# Binder mutations at a helix-and-loop site of a Vagococcus protein

The target was a protein-glutamine gamma-glutamyltransferase-like C-terminal domain-containing protein from Vagococcus salmoninarum, possibly represented by a single domain.

Target sequence: MSELVRWYWLLLRNKWFPPKEFQHAYYRLLKQLERLIPRERNQTLADYVKLLSLKNPDWEKPLQRLTTTYEQAYYSQVSSQPFSPQSKNDFLASIRLGIKEQHQQYYQKLPFHQNKAKKDR

The site comprised the target's helical residues V5, R6, W9, L12, R13, W16, H24 and R28 and its loop residues F17, P18, P19 and K20. The binder was a 91-residue helical miniprotein, initially without a reliable modelled placement on the target.

Starting binder sequence: SDYEKFELLMKFTKLSSAYLNGDISYKDYIKKVLKIIKKLEKRVKPEDLEYVKAMKKRLKRIKRLAEEGKDLYDDLEILSEIMEIYIFERN

Computed backbone of the complex, before any changes:
Amino acid sequence: MSELVRWYWLLLRNKWFPPKEFQHAYYRLLKQLERLIPRERNQTLADYVKLLSLKNPDWEKPLQRLTTTYEQAYYSQVSSQPFSPQSKNDFLASIRLGIKEQHQQYYQKLPFHQNKAKKDR
Amino acid sequence: SDYEKFELLMKFTKLSSAYLNGDISYKDYIKKVLKIIKKLEKRVKPEDLEYVKAMKKRLKRIKRLAEEGKDLYDDLEILSEIMEIYIFERN
Repeated sequence: MSELVRWYWLLLRNKWFPPKEFQHAYYRLLKQLERLIPRERNQTLADYVKLLSLKNPDWEKPLQRLTTTYEQAYYSQVSSQPFSPQSKNDFLASIRLGIKEQHQQYYQKLPFHQNKAKKDR
Repeated sequence: SDYEKFELLMKFTKLSSAYLNGDISYKDYIKKVLKIIKKLEKRVKPEDLEYVKAMKKRLKRIKRLAEEGKDLYDDLEILSEIMEIYIFERN
């Protein structure tokens, strides 16, 4: 339940109170994706997007565009980058797909017992 | 519960959007956000009181900037981040 709440929060944040900086929004999306489907330590972002796309092909276009934008800014040493309308749509599409995948993982009973550490409240 | 904390975060986000769109005054915004922080405080564990303190400190800065007619967007983002860390990383 708390992971699904994280996804809905990310959706709401990007709809109602979007981050000013693209790199900040991308980092937050990437960290949420990594919680959903783990990324290997030395796996490139491009290979990680391929992994996600194998699980659901709908990931491919939005995540490829976002990742290309992020990497181009990184390699060009641009520290901040404004949002384009296309990037905003790609963030929302990616988040909606994450919500769908999170629902599927809950129903499939994936190793959800993960986190003895998180349920003691 | 996690649901109650999430509802408070959603309310904060809607209030922040309403303020930025000019739908409510800064005085109404500050009052309502303080209510949200106080509701979060009622549920806070002692080890997490630093997050409530940080929220109150940031809101105090936001109030000062609003009274001076300055842009609040960055400070609203920081307040949101403090709430997010408390709600998602400490539970």

All structures and binding effects described here are computed predictions, not experimental measurements. Each step mutated the running best and was compared with it.

## Binder helix 4 and target F17

Step 1, S80M in helix 4, was predicted to boost binding and became the running best. The binder now had a defined placement, with M80 against target W9, R13 and F17. Methionine's long, flexible side chain probably covered nonpolar surface beyond the reach of serine.

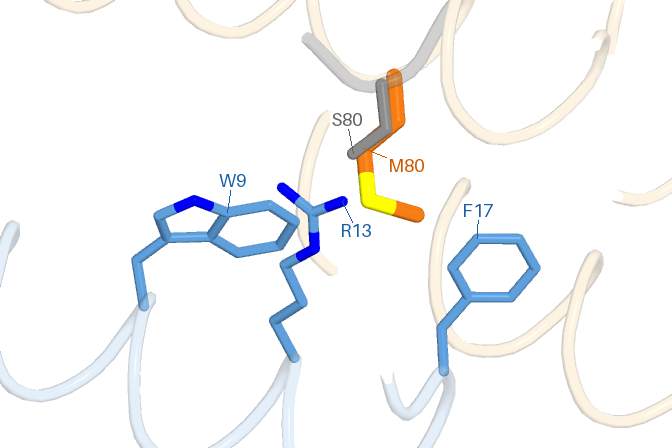
Binder mutation S80M with target W9, R13 and F17; close-ups show the old side chain in gray, the new one in orange and target residues in blue. Here and below, any dashes link polar atoms that lie close in one sampled model; the discussion ignores those that don't recur across predictions.

In step 2, L76I in helix 4 was favored by the calculation and kept. Both side chains touched target F17, and binder D71 lost a salt bridge to target K20. Isoleucine's branching may have fitted the ring better, but the contacts did not explain the gain.

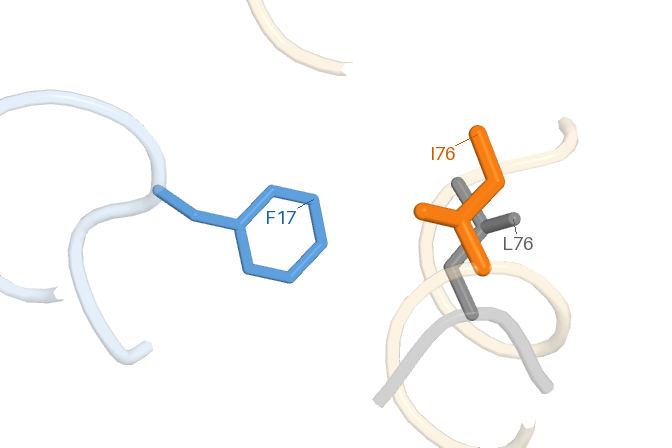
Binder mutation L76I with target F17.

## Binder helix 1 and target W9

Step 3 combined T13L in helix 1 with L49M in helix 3; predicted binding was improved, and both were carried forward. T13 had touched target W9 and W16, whereas L13 also reached L12 and R13, and binder M10 gained contact with W9. Position 49 made no persistent target contact in either form. The larger nonpolar side chain at 13 was the likelier cause, although it was not tested alone.

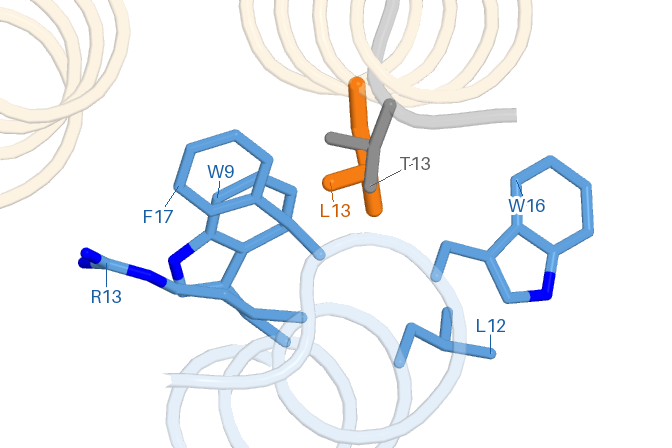
Binder mutation T13L with target W9, L12, R13, W16 and F17.

L13Y, in step 4, was strongly disfavored by the calculation. Leucine had sat among target W9, L12, R13 and W16, but with tyrosine the binder could not be placed reliably. A rigid, hydroxyl-bearing ring was probably too bulky there.

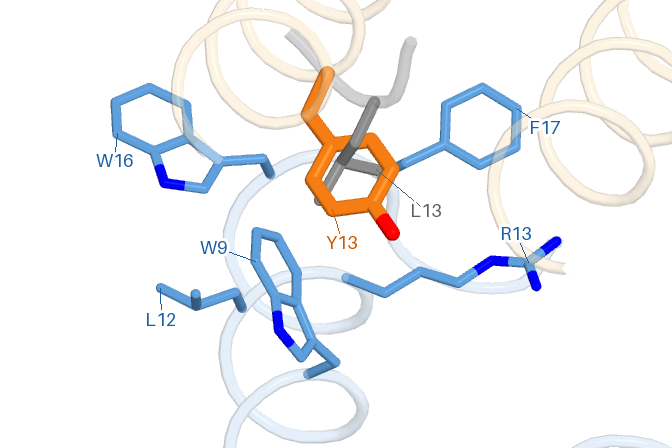
Binder mutation L13Y with target W9, L12, R13, W16 and F17.

Step 5, L9F in helix 1, was predicted to diminish binding sharply. Binder L9 had rested against target W9, and the mutant had no dependable binding arrangement. Phenylalanine is also hydrophobic, so size or shape was the probable obstacle.

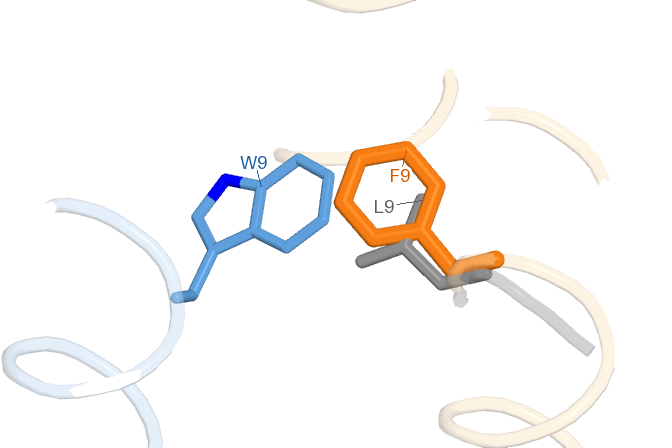
Binder mutation L9F with target W9.

In step 6, M10I+L20A, both in helix 1, was computed to be favorable and became the running best. I10 kept methionine's contact with target W9 but not with L12, and A20 touched target F17 as leucine had. Binder E77 shifted from F17 to P19 and took over a hydrogen bond to the target K20 backbone from binder Y73. The smaller alanine may have let the target loop settle differently, but the mutations' contributions could not be separated.

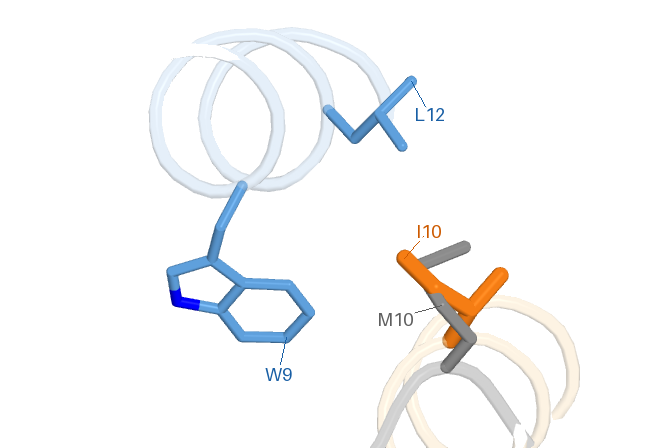
Binder mutation M10I with target W9 and L12.

## The target loop and the interface edges

Step 7 paired F6I in helix 1 with Y73F in helix 4, and predicted binding was reduced. Position 6 moved from target V5 and W9 to M1 and V5. F73 still met target F17 and K20 but, lacking a hydroxyl, lost the hydrogen bond to the P18 backbone. Binder E77 also left P19. Any of these losses could have outweighed new contacts from binder D2 to target M1 and binder I10 to target L12.

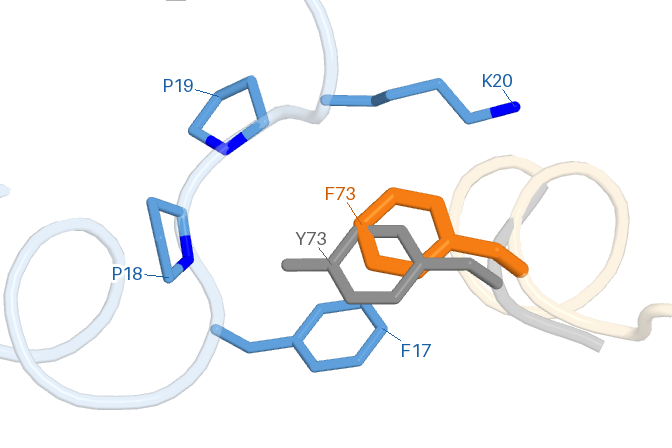
Binder mutation Y73F with target F17, P18, P19 and K20.

The calculation disfavored step 8, Y73W+E89Q in helix 4. Tryptophan stayed against target F17 and K20 without bonding to the P18 backbone, and neutral Q89 gave up glutamate's salt bridge to target R6. Either loss may have been responsible.

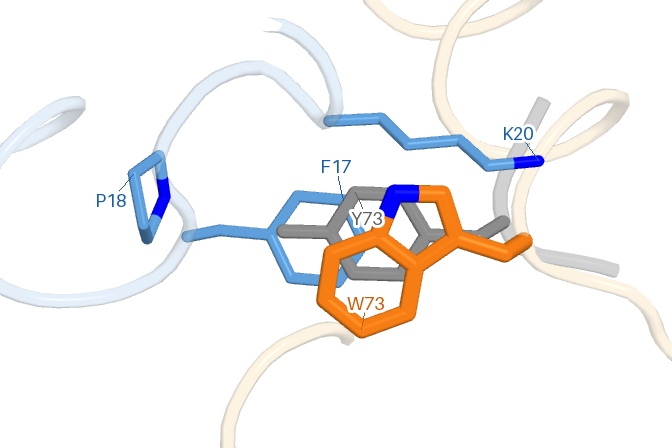
Binder mutation Y73W with target F17, P18 and K20.

E77D in helix 4, step 9, was computed to be unfavorable. Aspartate kept the salt bridge to target R13 and added one to R28, but lost the P19 contact and the hydrogen bond to the K20 backbone. Since charge was conserved, glutamate's extra reach toward the loop appeared to matter.

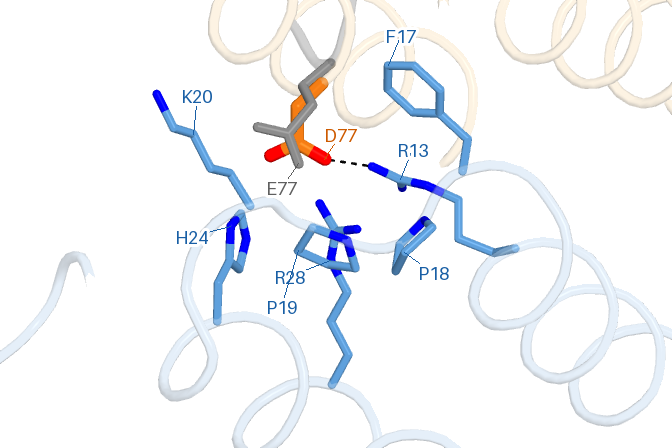
Binder mutation E77D with target R13, F17, P18, P19, K20, H24 and R28.

## The aromatic patch and its borders

With L9N+L13N in helix 1, step 10, predicted binding was greatly reduced. Both leucines had contacted target W9, and L13 had also met L12, R13, W16 and, by this stage, F17. The mutant had no reliable placement, probably because polar amides are costly to bury against such a surface.

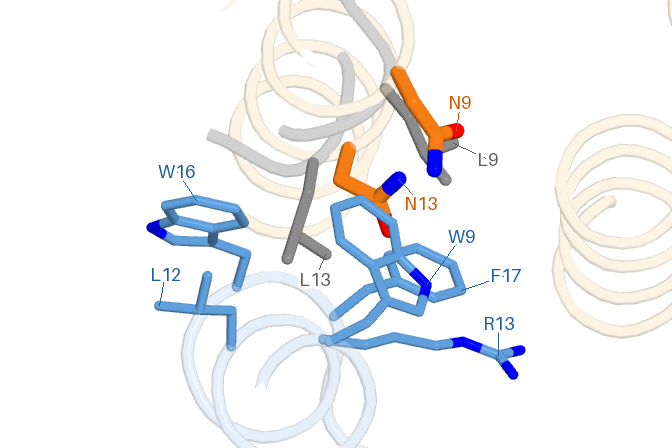
Binder mutations L9N+L13N with target W9, L12, R13, W16 and F17.

Step 11, Y73W+E77D in helix 4, was predicted to diminish binding. Here W73 preserved tyrosine's contacts, including the hydrogen bond to the target P18 backbone. D77 retained the bridge to target R13 but again lost P19 and the K20 backbone. E77D had been unfavorable alone and could have accounted for the result.

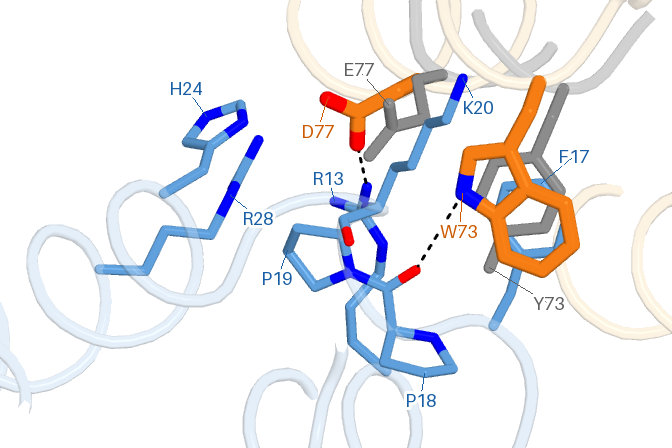
Binder mutations Y73W+E77D with target R13, F17, P18, P19, K20, H24 and R28.

L9Y in helix 1 was computed to be highly unfavorable in step 12. Tyrosine kept leucine's contact with target W9 and added a hydrogen bond to it, but binder I10 and L13 both lost W9, and L13 lost target F17. Together with L9F, this suggested that a ring here displaced neighboring side chains.

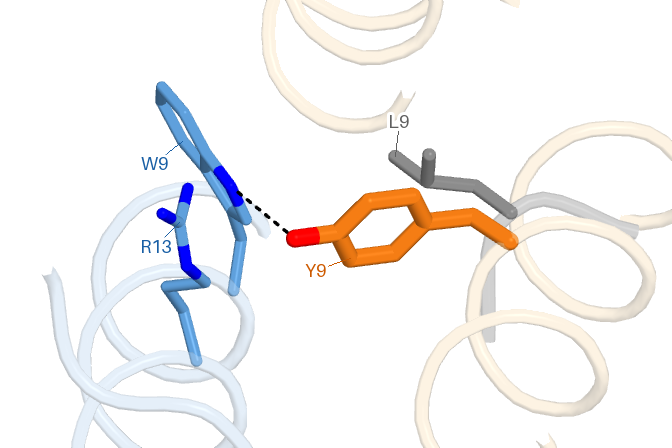
Binder mutation L9Y with target W9 and R13.

In step 13, F88N in helix 4 was disfavored by the calculation. The binder backbone still hydrogen-bonded to target R6, but phenylalanine's packing against V5, R6 and W9 disappeared. The small, polar asparagine presumably left that surface uncovered.

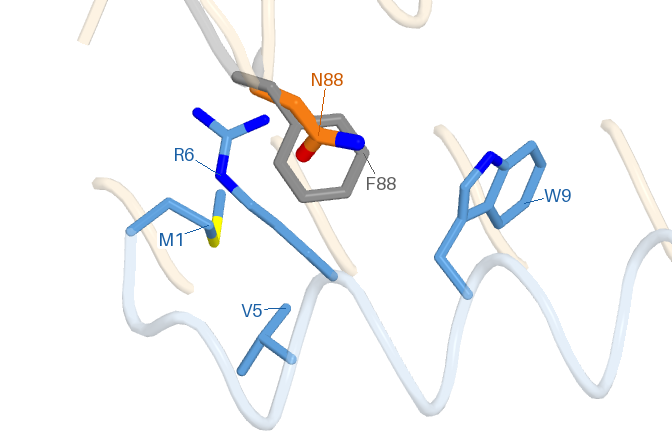
Binder mutation F88N with target M1, V5, R6 and W9.

Step 14, M80Y in helix 4, left predicted binding markedly reduced. Tyrosine touched target W9, R13 and F17, just as methionine had. However, binder A20 lost F17, and binder E77 lost P19 and the K20 backbone, suggesting that the stiff ring pushed the loop away.

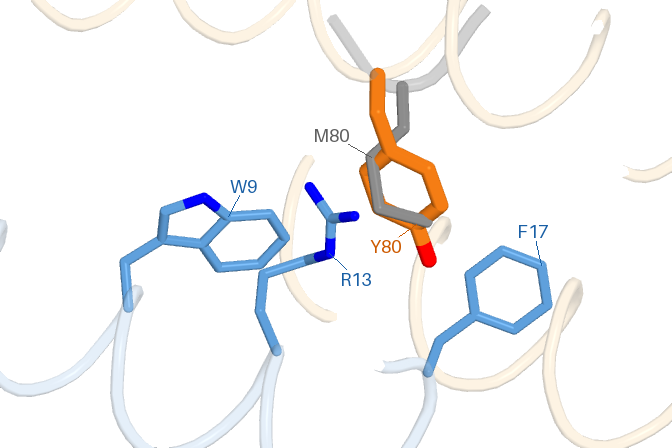
Binder mutation M80Y with target W9, R13 and F17.

## Polar contacts along binder helix 4

After D74A in step 15, predicted binding was essentially unchanged, and the running best kept D74. Alanine gave up the salt bridge to target K20 and made no lasting contact of its own. That charge pair probably contributed little, as is common for bridges exposed to water.

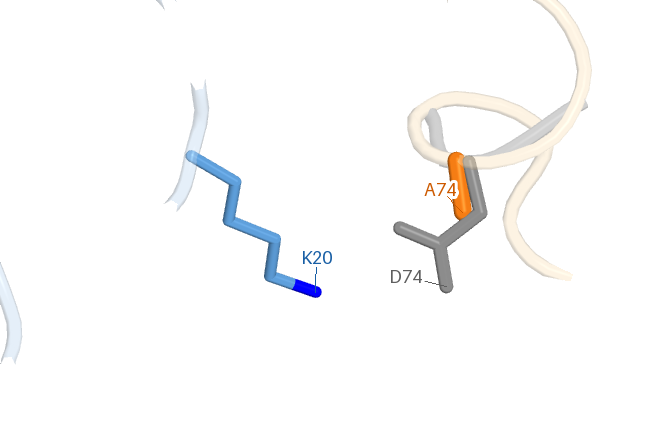
Binder mutation D74A with target K20.

Step 16, Y73V+E81Q, was computed to be unfavorable. V73 only grazed target F17, losing K20 and the P18 hydrogen bond. E81 had brushed target H24 and R28, and Q81 brushed only R28. Binder E77 also lost its loop contacts, and binder F88 lost target V5. Shortening residue 73 seemed the likelier cause, although it was not isolated.

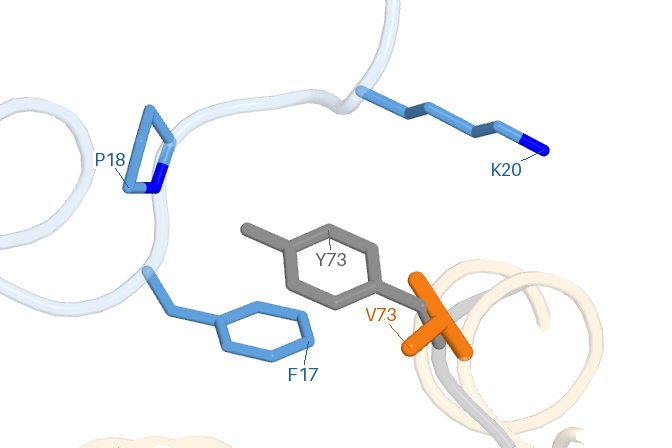
Binder mutation Y73V with target F17, P18 and K20.

Step 17 joined S16N in helix 1 to E84Q in helix 4 and was predicted to diminish binding substantially. Position 16 touched target F17 in both forms. Q84 still contacted and hydrogen-bonded to target W9, but a hydrogen bond to R13 replaced glutamate's salt bridges to R13 and R28. Loop contacts were rearranged, with binder L13 losing F17 and binder D74 losing K20. The missing charge was a plausible cause, but crowding by asparagine could not be excluded.

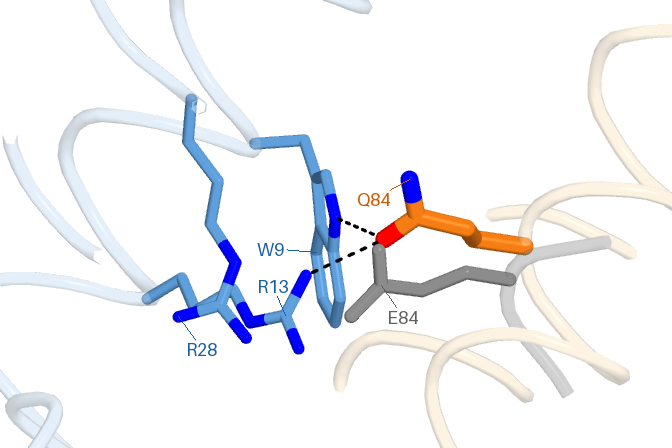
Binder mutation E84Q with target W9, R13 and R28.

## The resulting interface

The overall best design came from step 6 and carried M10I+T13L+L20A+L49M+L76I+S80M. Its predicted binding was greatly improved over the start, and its interface was modelled with confidence.

Final binder sequence: SDYEKFELLIKFLKLSSAYANGDISYKDYIKKVLKIIKKLEKRVKPEDMEYVKAMKKRLKRIKRLAEEGKDLYDDIEILMEIMEIYIFERN

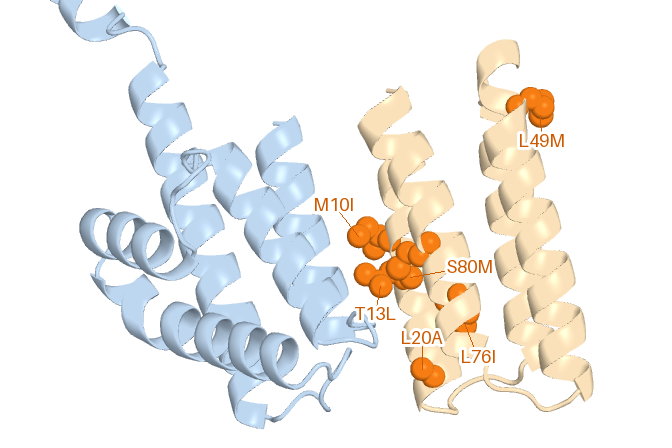
The final complex, with the target in pale blue, the binder in pale orange and side chains that differ from the start as orange spheres.

The predictions favored a nonpolar, non-aromatic center over target W9, W16 and F17, formed by binder L9, I10, L13, I76 and M80, with small residues at 16 and 20 beside F17. Aromatic side chains suited the edges: binder F6 and F88 near target V5 and W9, and binder Y73 against the loop, with a hydrogen bond to its backbone.

The favored design also set glutamates against the target's arginines. Binder E77 paired with R13 while reaching the loop, E84 with R13 and R28, and E89 with R6, although only E77 was tested alone. The charge at binder position 74 appeared dispensable.

The calculations argued against rings at binder positions 9, 13 and 80, asparagine at 88 or at 9 and 13 together, and a shorter acid at 77. They also disfavored every paired change that replaced Y73 or neutralized E84 or E89.